# Side-chain swaps in a minibinder against DsrE

The target was the sulfur reduction protein DsrE from Candidatus Acidulodesulfobacterales.

Target sequence: MKLAILITTDKYKGHVENIIGSAKHLGYEIKCFIMDDGVNLLNDKNFVGKLKEAGSDVSLCEYSCSIRSIHEKVEGFLYASQYENASIINALTNEDRLLVF

Starting binder: NFIKSKLKQIKKLSKEALKGNIDKLDKVLDILKELKKEIKKDKGFSKKEKERLLDGVEALEIITKAMKKNPGNPSILRGGVRNIAGMLPQFFQ

Predicted complex (target, then binder):
């Protein structure tokens, strides 16, 4: 069972962290896409660490980073476009879940 | 403004899926096809800007098709509508 999480804002950091922790505990395959203001969370090393610790498959919008002057790249995260976002959603089945923040 | 008007239509039509009107997603796909054509022929966009906009339209097409494939999954339908709405402002930045 896949849990896809689309992160569009940096206002719900704690909720995202809690959901990811619970999803790991329950054995979910976690896929995250980060865009818009959500890319500001890439500057939060604790948040990044929690995504990696959960074994999350993380991708993000490079354009969102560029226009916010976020230049330091996080090792292991895929810097991509909205096409990757769409591909994640396209891979979901009726058994899977999609959350948007 | 042709593009802005069509994007607002897409947002409204995609919400119909939440009411069970999945057939409205076919209209969303029709509008997206039309937008793709208009973006490709518009000489006012730079090469990079055109490429980014077309990637956005193709992403919207894929999301809309994913919603159609999963009409019985409320999280995919709700997440799809929110994803579509979240992408629209990027067309004007």
């Amino acid at each position: 069972m896949k849990l896809a999480i689309l992160i569009t804002t940096d206002k719900y950091k704690g909720h995202v962290e809690n959901i990811i922790g619970s999803a790991k505990h329950l054995g979910y395959e976690i896929k995250c896409f980060i865009m818009d203001d959500g890319v500001n969370l890439l500057n939060d090393k604790n948040f990044v660490g929690k995504l990696k610790e959960a074994g999350s498959d993380v991708s993000l919008c490079e354009y969102s980073c560029s226009i916010r002057s976020i230049h330091e790249k996080v090792e292991g995260f895929l810097y991509a476009s909205q096409y990757e976002n769409a591909s994640i959603i396209n891979a979901l089945t009726n058994e899977d879940r999609l959350l948007v923040f | 403004n042709f593009i802005k008007s069509k994007l607002k239509q897409i947002k409204k039509l995609s919400k119909e899926a939440l009411k069970g009107n999945i057939d409205k997603l076919d209209k969303v796909l029709d509008i997206l096809k039309e937008l793709k054509k208009e973006i490709k022929k518009d000489k006012g966009f730079s090469k990079k800007e055109k490429e980014r906009l077309l990637d956005g339209v193709e992403a919207l097409e894929i999301i809309t098709k994913a919603m159609k494939k999963n009409p019985g999954n409320p999280s995919i339908l709700r997440g799809g509508v929110r994803n579509i709405a979240g992408m629209l402002p990027q067309f004007f930045q």

All structures and binding effects here were computed, not measured.

## Trial 1: A66Y+M87Q+Q93F

In the starting binder, A66 rested against target I89, M87 lay against target Q82 and N85, and Q93 grazed target Y63 and I67. With these swaps, predicted binding went down sharply. No reliable pose emerged, so crowding by the tyrosine and loss of methionine packing were only possible explanations.

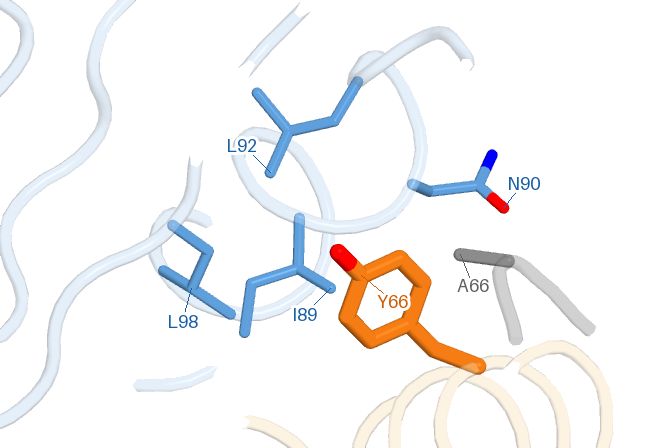
A66Y near target I89, N90, L92 and L98, with the old side chain gray, the new one orange and target residues blue. Here and below, any dashes link polar atoms that lie close in one sampled model; the text counts only contacts that most of the models share.

## Trial 2: S75L

Binder S75, on helix 4, hydrogen-bonded to the backbone of target L98. The modelled effect of leucine was strongly detrimental. The binder could not be placed confidently, perhaps because a leucine side chain cannot make that bond.

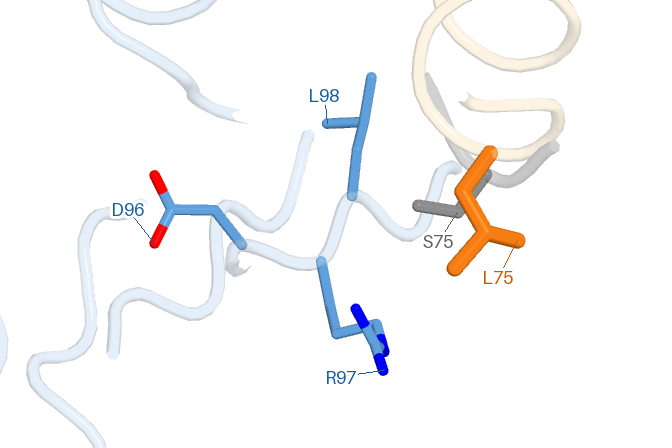
S75L beside target D96, R97 and L98.

## Trial 3: K69R

On helix 3, binder K69 hydrogen-bonded to target N90 through both its backbone and side chain. Per the model, binding moved neither up nor down appreciably. Arginine made the same bonds, suggesting that either long, positive donor suited the spot. The current lead kept lysine.

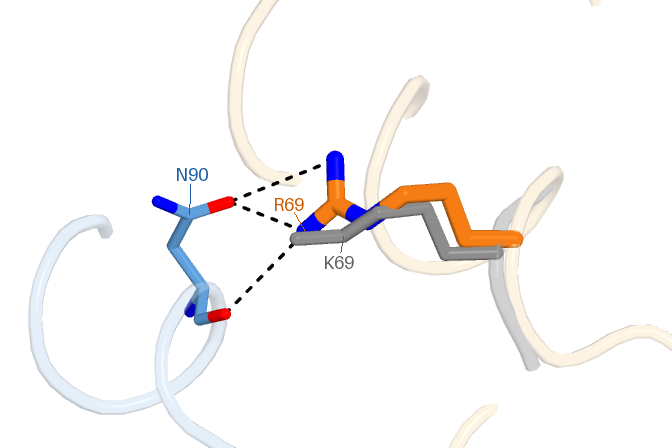
K69R beside target N90.

## Trial 4: I62Y

Binder I62, also on helix 3, nestled against target Y83, A86 and N90. Predicted affinity turned out lower. There was no dependable pose to inspect, but the aromatic ring may have been too bulky for a space that fitted isoleucine.

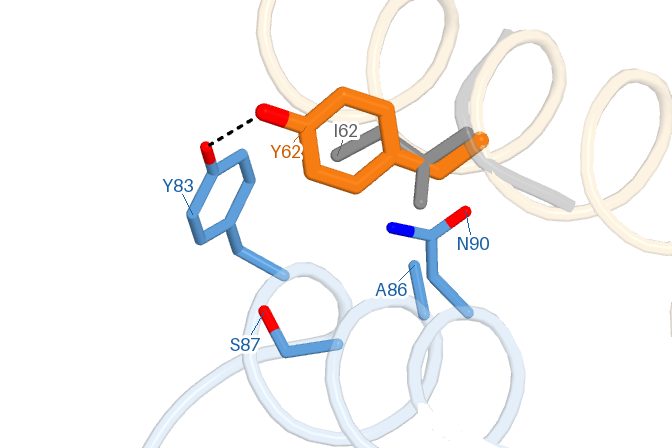
I62Y with target Y83, A86, S87 and N90.

## Trial 5: G56L+S75N+G80S

Binder G56 on helix 3 had no stable target contact, while on helix 4, S75 bonded to the backbone of target L98 and G80 brushed that residue. The swaps left a much stronger predicted binder, which became the current lead.

L56 now leaned on target Q82, N75 kept the L98 bond while touching target R97, and S80 grazed target I89 and L98. Binder N70 and N73 lost bonds to the target backbone, though N73 gained one to target N94. The added packing plausibly helped, but no swap could be credited alone.

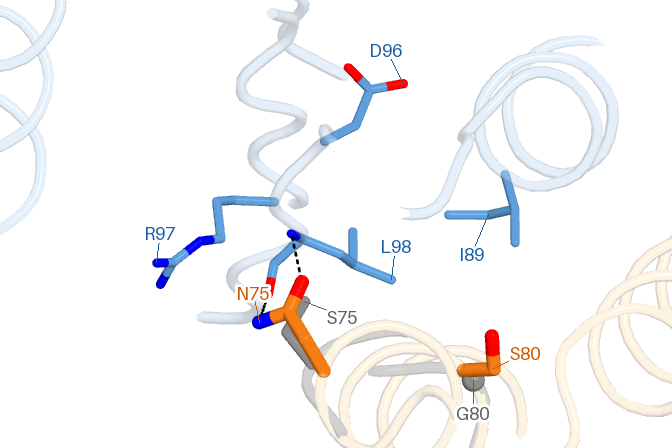
S75N and G80S with target I89, D96, R97 and L98.

## Trial 6: I62V+G79A+Q93S

Binder I62 touched target Y83, A86 and N90, and G79 skimmed target L98 and V100. Binder Q93 contacted target Y63 and I67, its backbone bonding to Y63. Computed binding deteriorated badly versus the current lead.

V62 kept its partners and A79 met L98, but S93 lost I67. Despite gains elsewhere, hydrogen bonds disappeared from binder R82 to target V100 and from binder Q90 to target S64 and Q82, hinting that helix 4 sat less well.

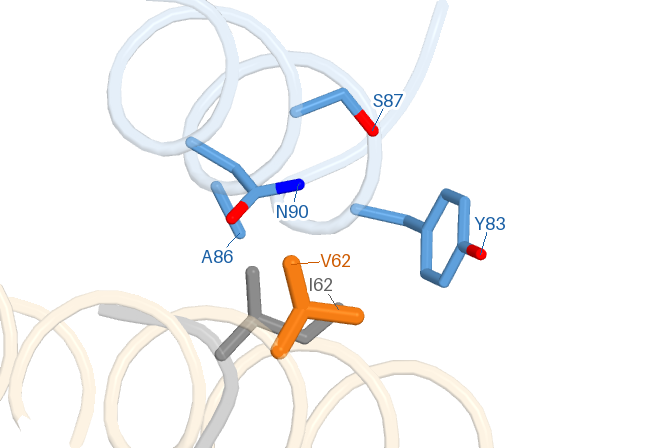
I62V with target Y83, A86, S87 and N90.

## Trial 7: E61K

Binder E61 sat on helix 3 without consistently touching the target. Predicted binding went up, and the swap was kept. K61 made no regular contact either, but binder D55 gained a hydrogen bond to target S81. The charge reversal may have acted indirectly, through electrostatics or helix positioning.

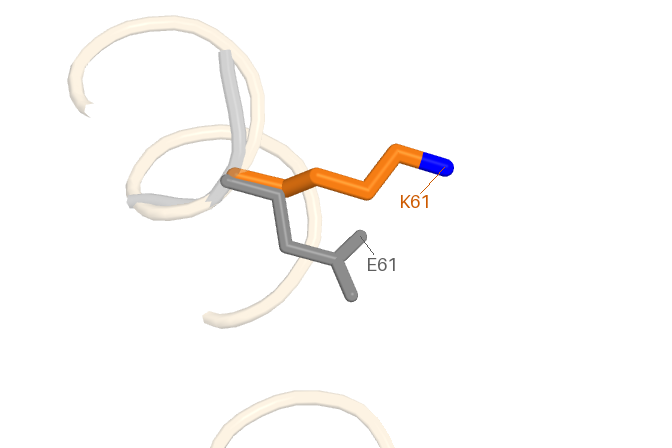
E61K, with no target residue close enough to draw.

## Trial 8: D55A+N75K+S80E

Binder D55 bonded to target S81, N75 bonded to the backbone of target L98, and S80 lightly touched target I89 and L98. The effect on modelled binding was severely detrimental, and no trustworthy pose remained. Alanine could not keep the S81 bond, and glutamate may have put a charge against hydrophobic side chains, but the causes could not be separated.

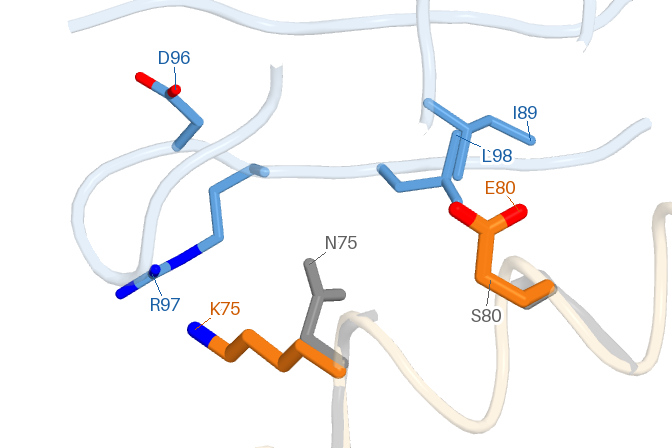
N75K and S80E, laid onto the earlier design's pose, with target I89, D96, R97 and L98.

## Trial 9: D55Y+A59G+Q90N

Binder D55 bonded to target S81, A59 sat against target Q82, and Q90 hydrogen-bonded to target D36, S64 and Q82. Per the model, binding moved steeply downward. The pose was uncertain, though the shorter asparagine may have fallen short of its partners, and glycine may have loosened helix 3.

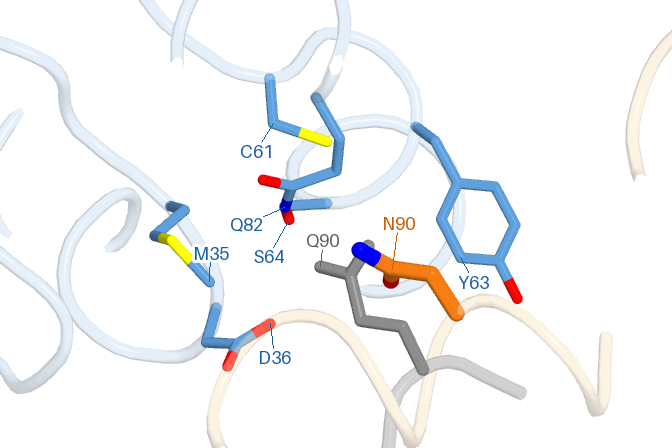
Q90N among target residues including D36, S64 and Q82.

## Trial 10: L7V

Binder L7, on helix 1, had no persistent target contact. Computed affinity turned out higher, so V7 joined the current lead. Valine also stayed off the interface, and binder A66 lost a contact with target N90. The contacts did not explain the gain.

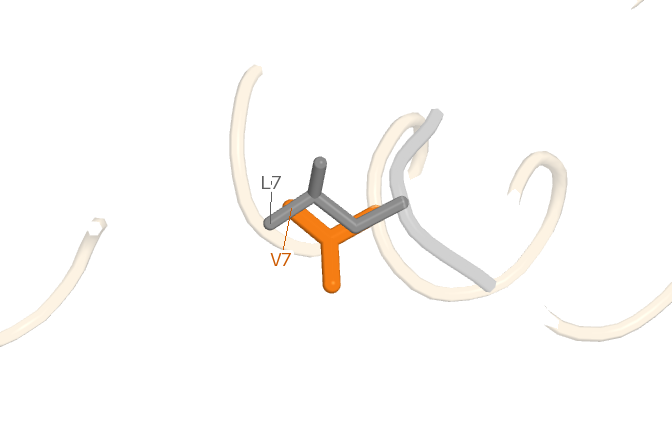
L7V, with no target residue within drawing range.

## Trial 11: M87Y

On helix 4, binder M87 lay across target Q82 and N85. Tyrosine left a far weaker binder in the prediction. It kept both partners and even hydrogen-bonded to the backbone of target A86, so the contacts offered no clear cause. A rigid ring may have fitted less comfortably than flexible methionine.

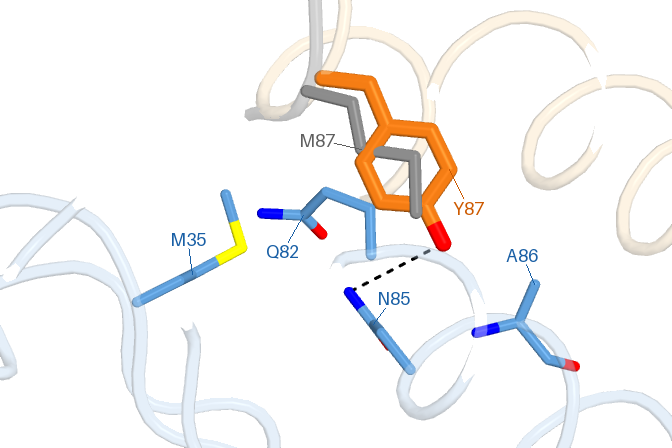
M87Y with target M35, Q82, N85 and A86.

## Trial 12: R52L

Binder R52, on helix 3, rested on target Y63. Modelled binding deteriorated versus the current lead. Leucine still touched Y63, but binder Q90 lost its bond to target S64. Arginine's reach and positive charge may have suited the aromatic ring better.

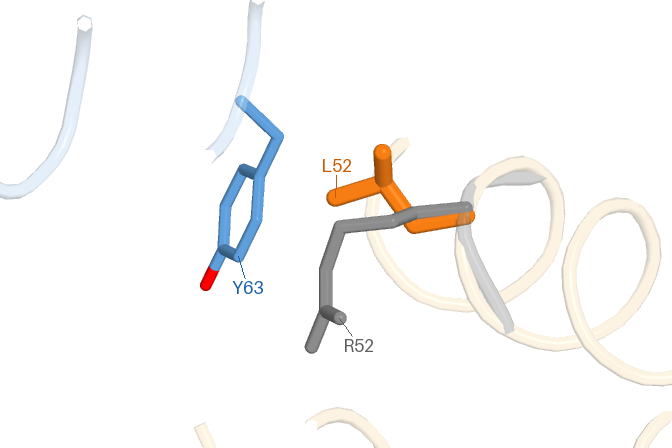
R52L beside target Y63.

## Trial 13: M87S

This swap put a small polar residue where binder M87 met target Q82 and N85. Predicted binding went down a long way. Serine hydrogen-bonded to N85 but gave up the packing against both. Together with the tyrosine result, this suggested that fit mattered more here than an extra hydrogen bond.

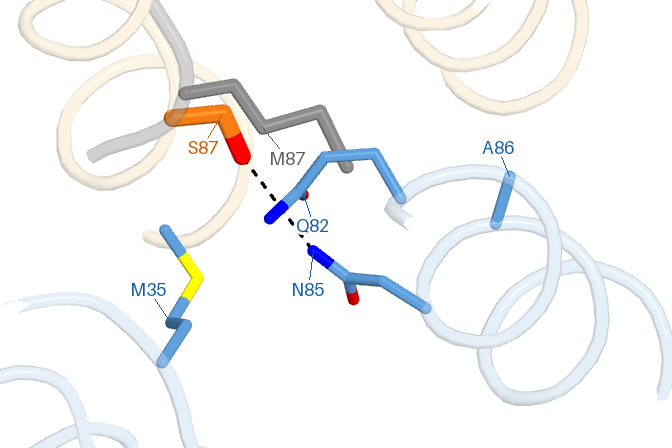
M87S with target M35, Q82, N85 and A86.

## Trial 14: D55N

Binder D55 shared a hydrogen bond with target S81. The computed effect of asparagine was roughly neutral, and D55 stayed. N55 preserved the bond, implying that the negative charge was dispensable.

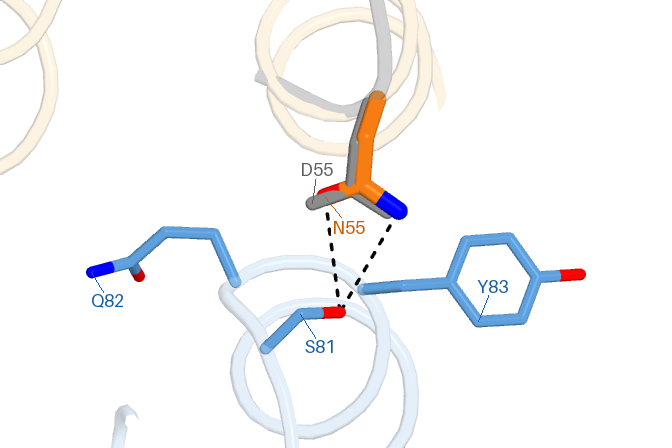
D55N with target S81, Q82 and Y83.

## Trial 15: Q93W

The binder's terminal Q93 touched target Y63 and I67 and bonded to Y63 through its backbone. In the model, binding moved downward. Tryptophan kept both neighbors and reached target D36, but the backbone bond vanished, as did the bond from binder Q90 to target S64. Its bulk probably disturbed this polar patch.

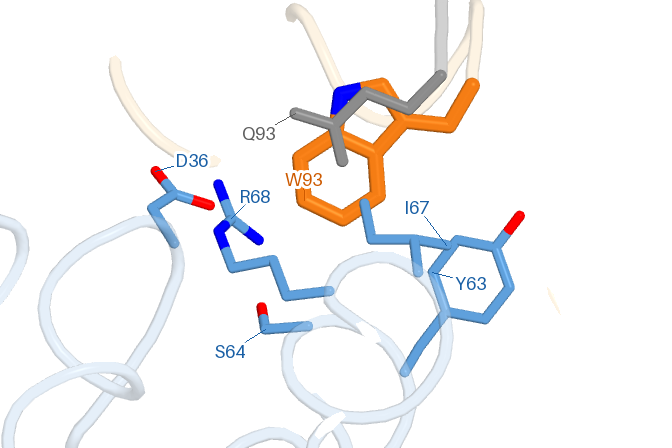
Q93W with target D36, Y63, S64, I67 and R68.

## Trial 16: I22Y+P71K+G86A

Binder I22 (helix 2) and P71 (a loop) had no lasting target contacts, and G86 (helix 4) only skimmed target M35 and D36. Predicted affinity turned out higher, and all three swaps were carried forward.

Binder A86 now pressed against target T8, while binder M87 lost touch with target N85. The added methyl group may have filled a gap and steadied the helix, though the other swaps could also have contributed.

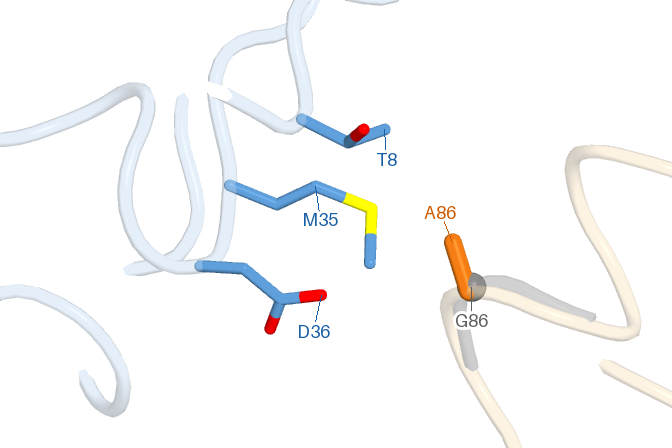
G86A with target T8, M35 and D36.

## Trial 17: A59Y+R82A+A86Q

Binder A59 touched target Q82, binder R82 lay against target V100 and bonded to its backbone, and binder A86 met target T8. The swaps left a binder expected to be much weaker.

Q86 still met T8, but A82 lost the backbone bond. Y59 reached target Y83, while binder R52, D55 and L56 lost their contacts, as if the ring had pushed that stretch of helix 3 away. Either disruption could have mattered.

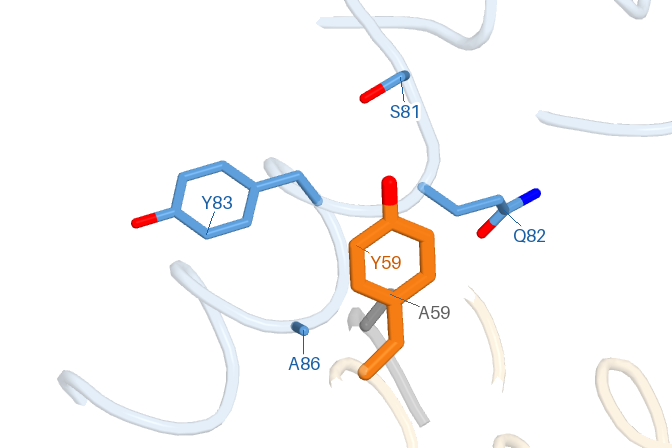
A59Y with target S81, Q82, Y83 and A86.

## Trial 18: L56A+A59T+Q93E

Binder L56 and A59 both leaned on target Q82, and Q93 touched target Y63. Predicted binding deteriorated heavily versus the current lead.

T59 bonded to the backbone of Q82, but A56 lost contact, other helix 3 packing slipped, and E93 came close to the likewise negative target D36. Lost packing and charge repulsion were both plausible causes.

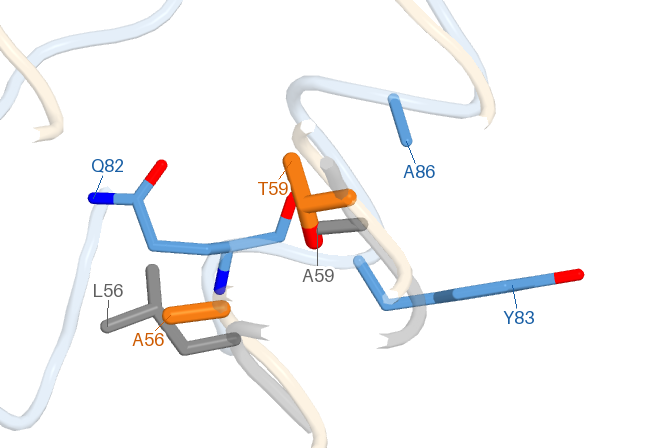
A59T and L56A with target Q82, Y83 and A86.

## Trial 19: N75S+S80G+Q90R

Binder N75 bonded to the backbone of target L98, S80 grazed target I89 and L98, and Q90 bonded to target D36, S64 and Q82. Computed binding went down.

S75 kept the L98 bond and R90 formed a salt bridge with D36, but the Q82 bond disappeared, as did the contacts with target S81 and T8. Arginine may have been too long, although the two reversions could have shared the blame.

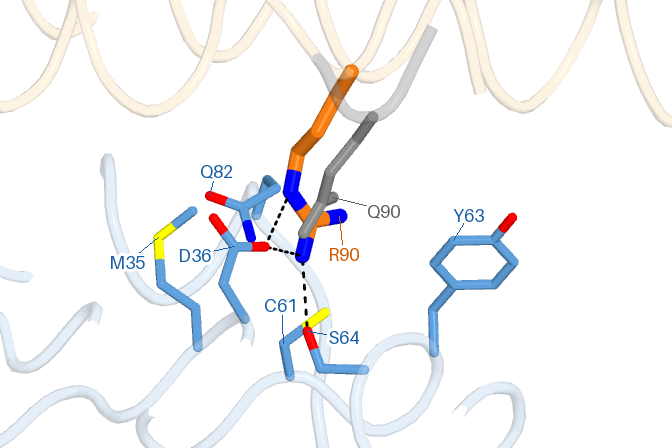
Q90R among target residues including M35, D36, S64 and Q82.

## The resulting design

The best design carried L7V+I22Y+G56L+E61K+P71K+S75N+G80S+G86A. It had a confidently modelled interface and was predicted to bind far better than the start.

Final binder: NFIKSKVKQIKKLSKEALKGNYDKLDKVLDILKELKKEIKKDKGFSKKEKERLLDLVEALKIITKAMKKNKGNPNILRGSVRNIAAMLPQFFQ

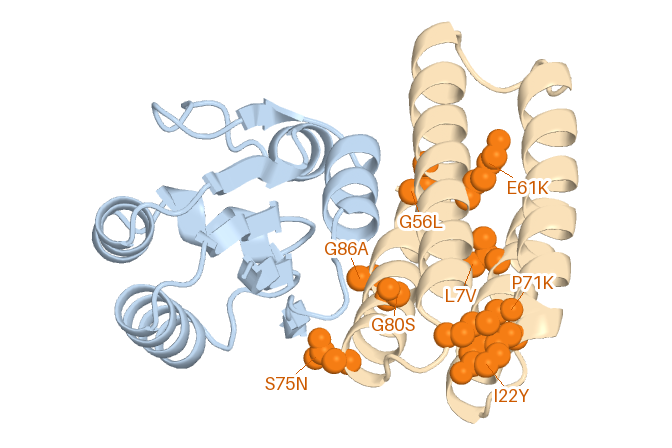
The final complex, with the target pale blue, the binder pale orange and side chains that differ from the start as orange spheres.

## What this target wanted from a binder

The predictions favored an interface carried by binder helices 3 and 4. Helix 3 did best with aliphatic residues (L56, a small A59, I62 and I63) against target Q82, Y83, A86 and I89. Around them, the model preferred R52 against target Y63, and accepted aspartate or asparagine at 55 for target S81 and lysine or arginine at 69 for target N90.

On helix 4, it favored a small hydrogen-bonding residue at 75 for the backbone of target L98, and flexible methionine at 87. The best binder also used R82 against target V100, N83 against target L6 and N85, A86 against target T8, and Q90 to link target D36, S64 and Q82, though none of these was tested alone. Swaps away from the contact surface, at 7 and 61, also improved predicted binding.

The predictions argued against aromatic rings at binder positions 62, 87 and 93, leucine at 52 or 75, and serine at 87. Less certainly, they disfavored bulk at 59 and negative charge at 80 or 93. A new hydrogen bond or salt bridge often failed to help when existing packing was lost along the way.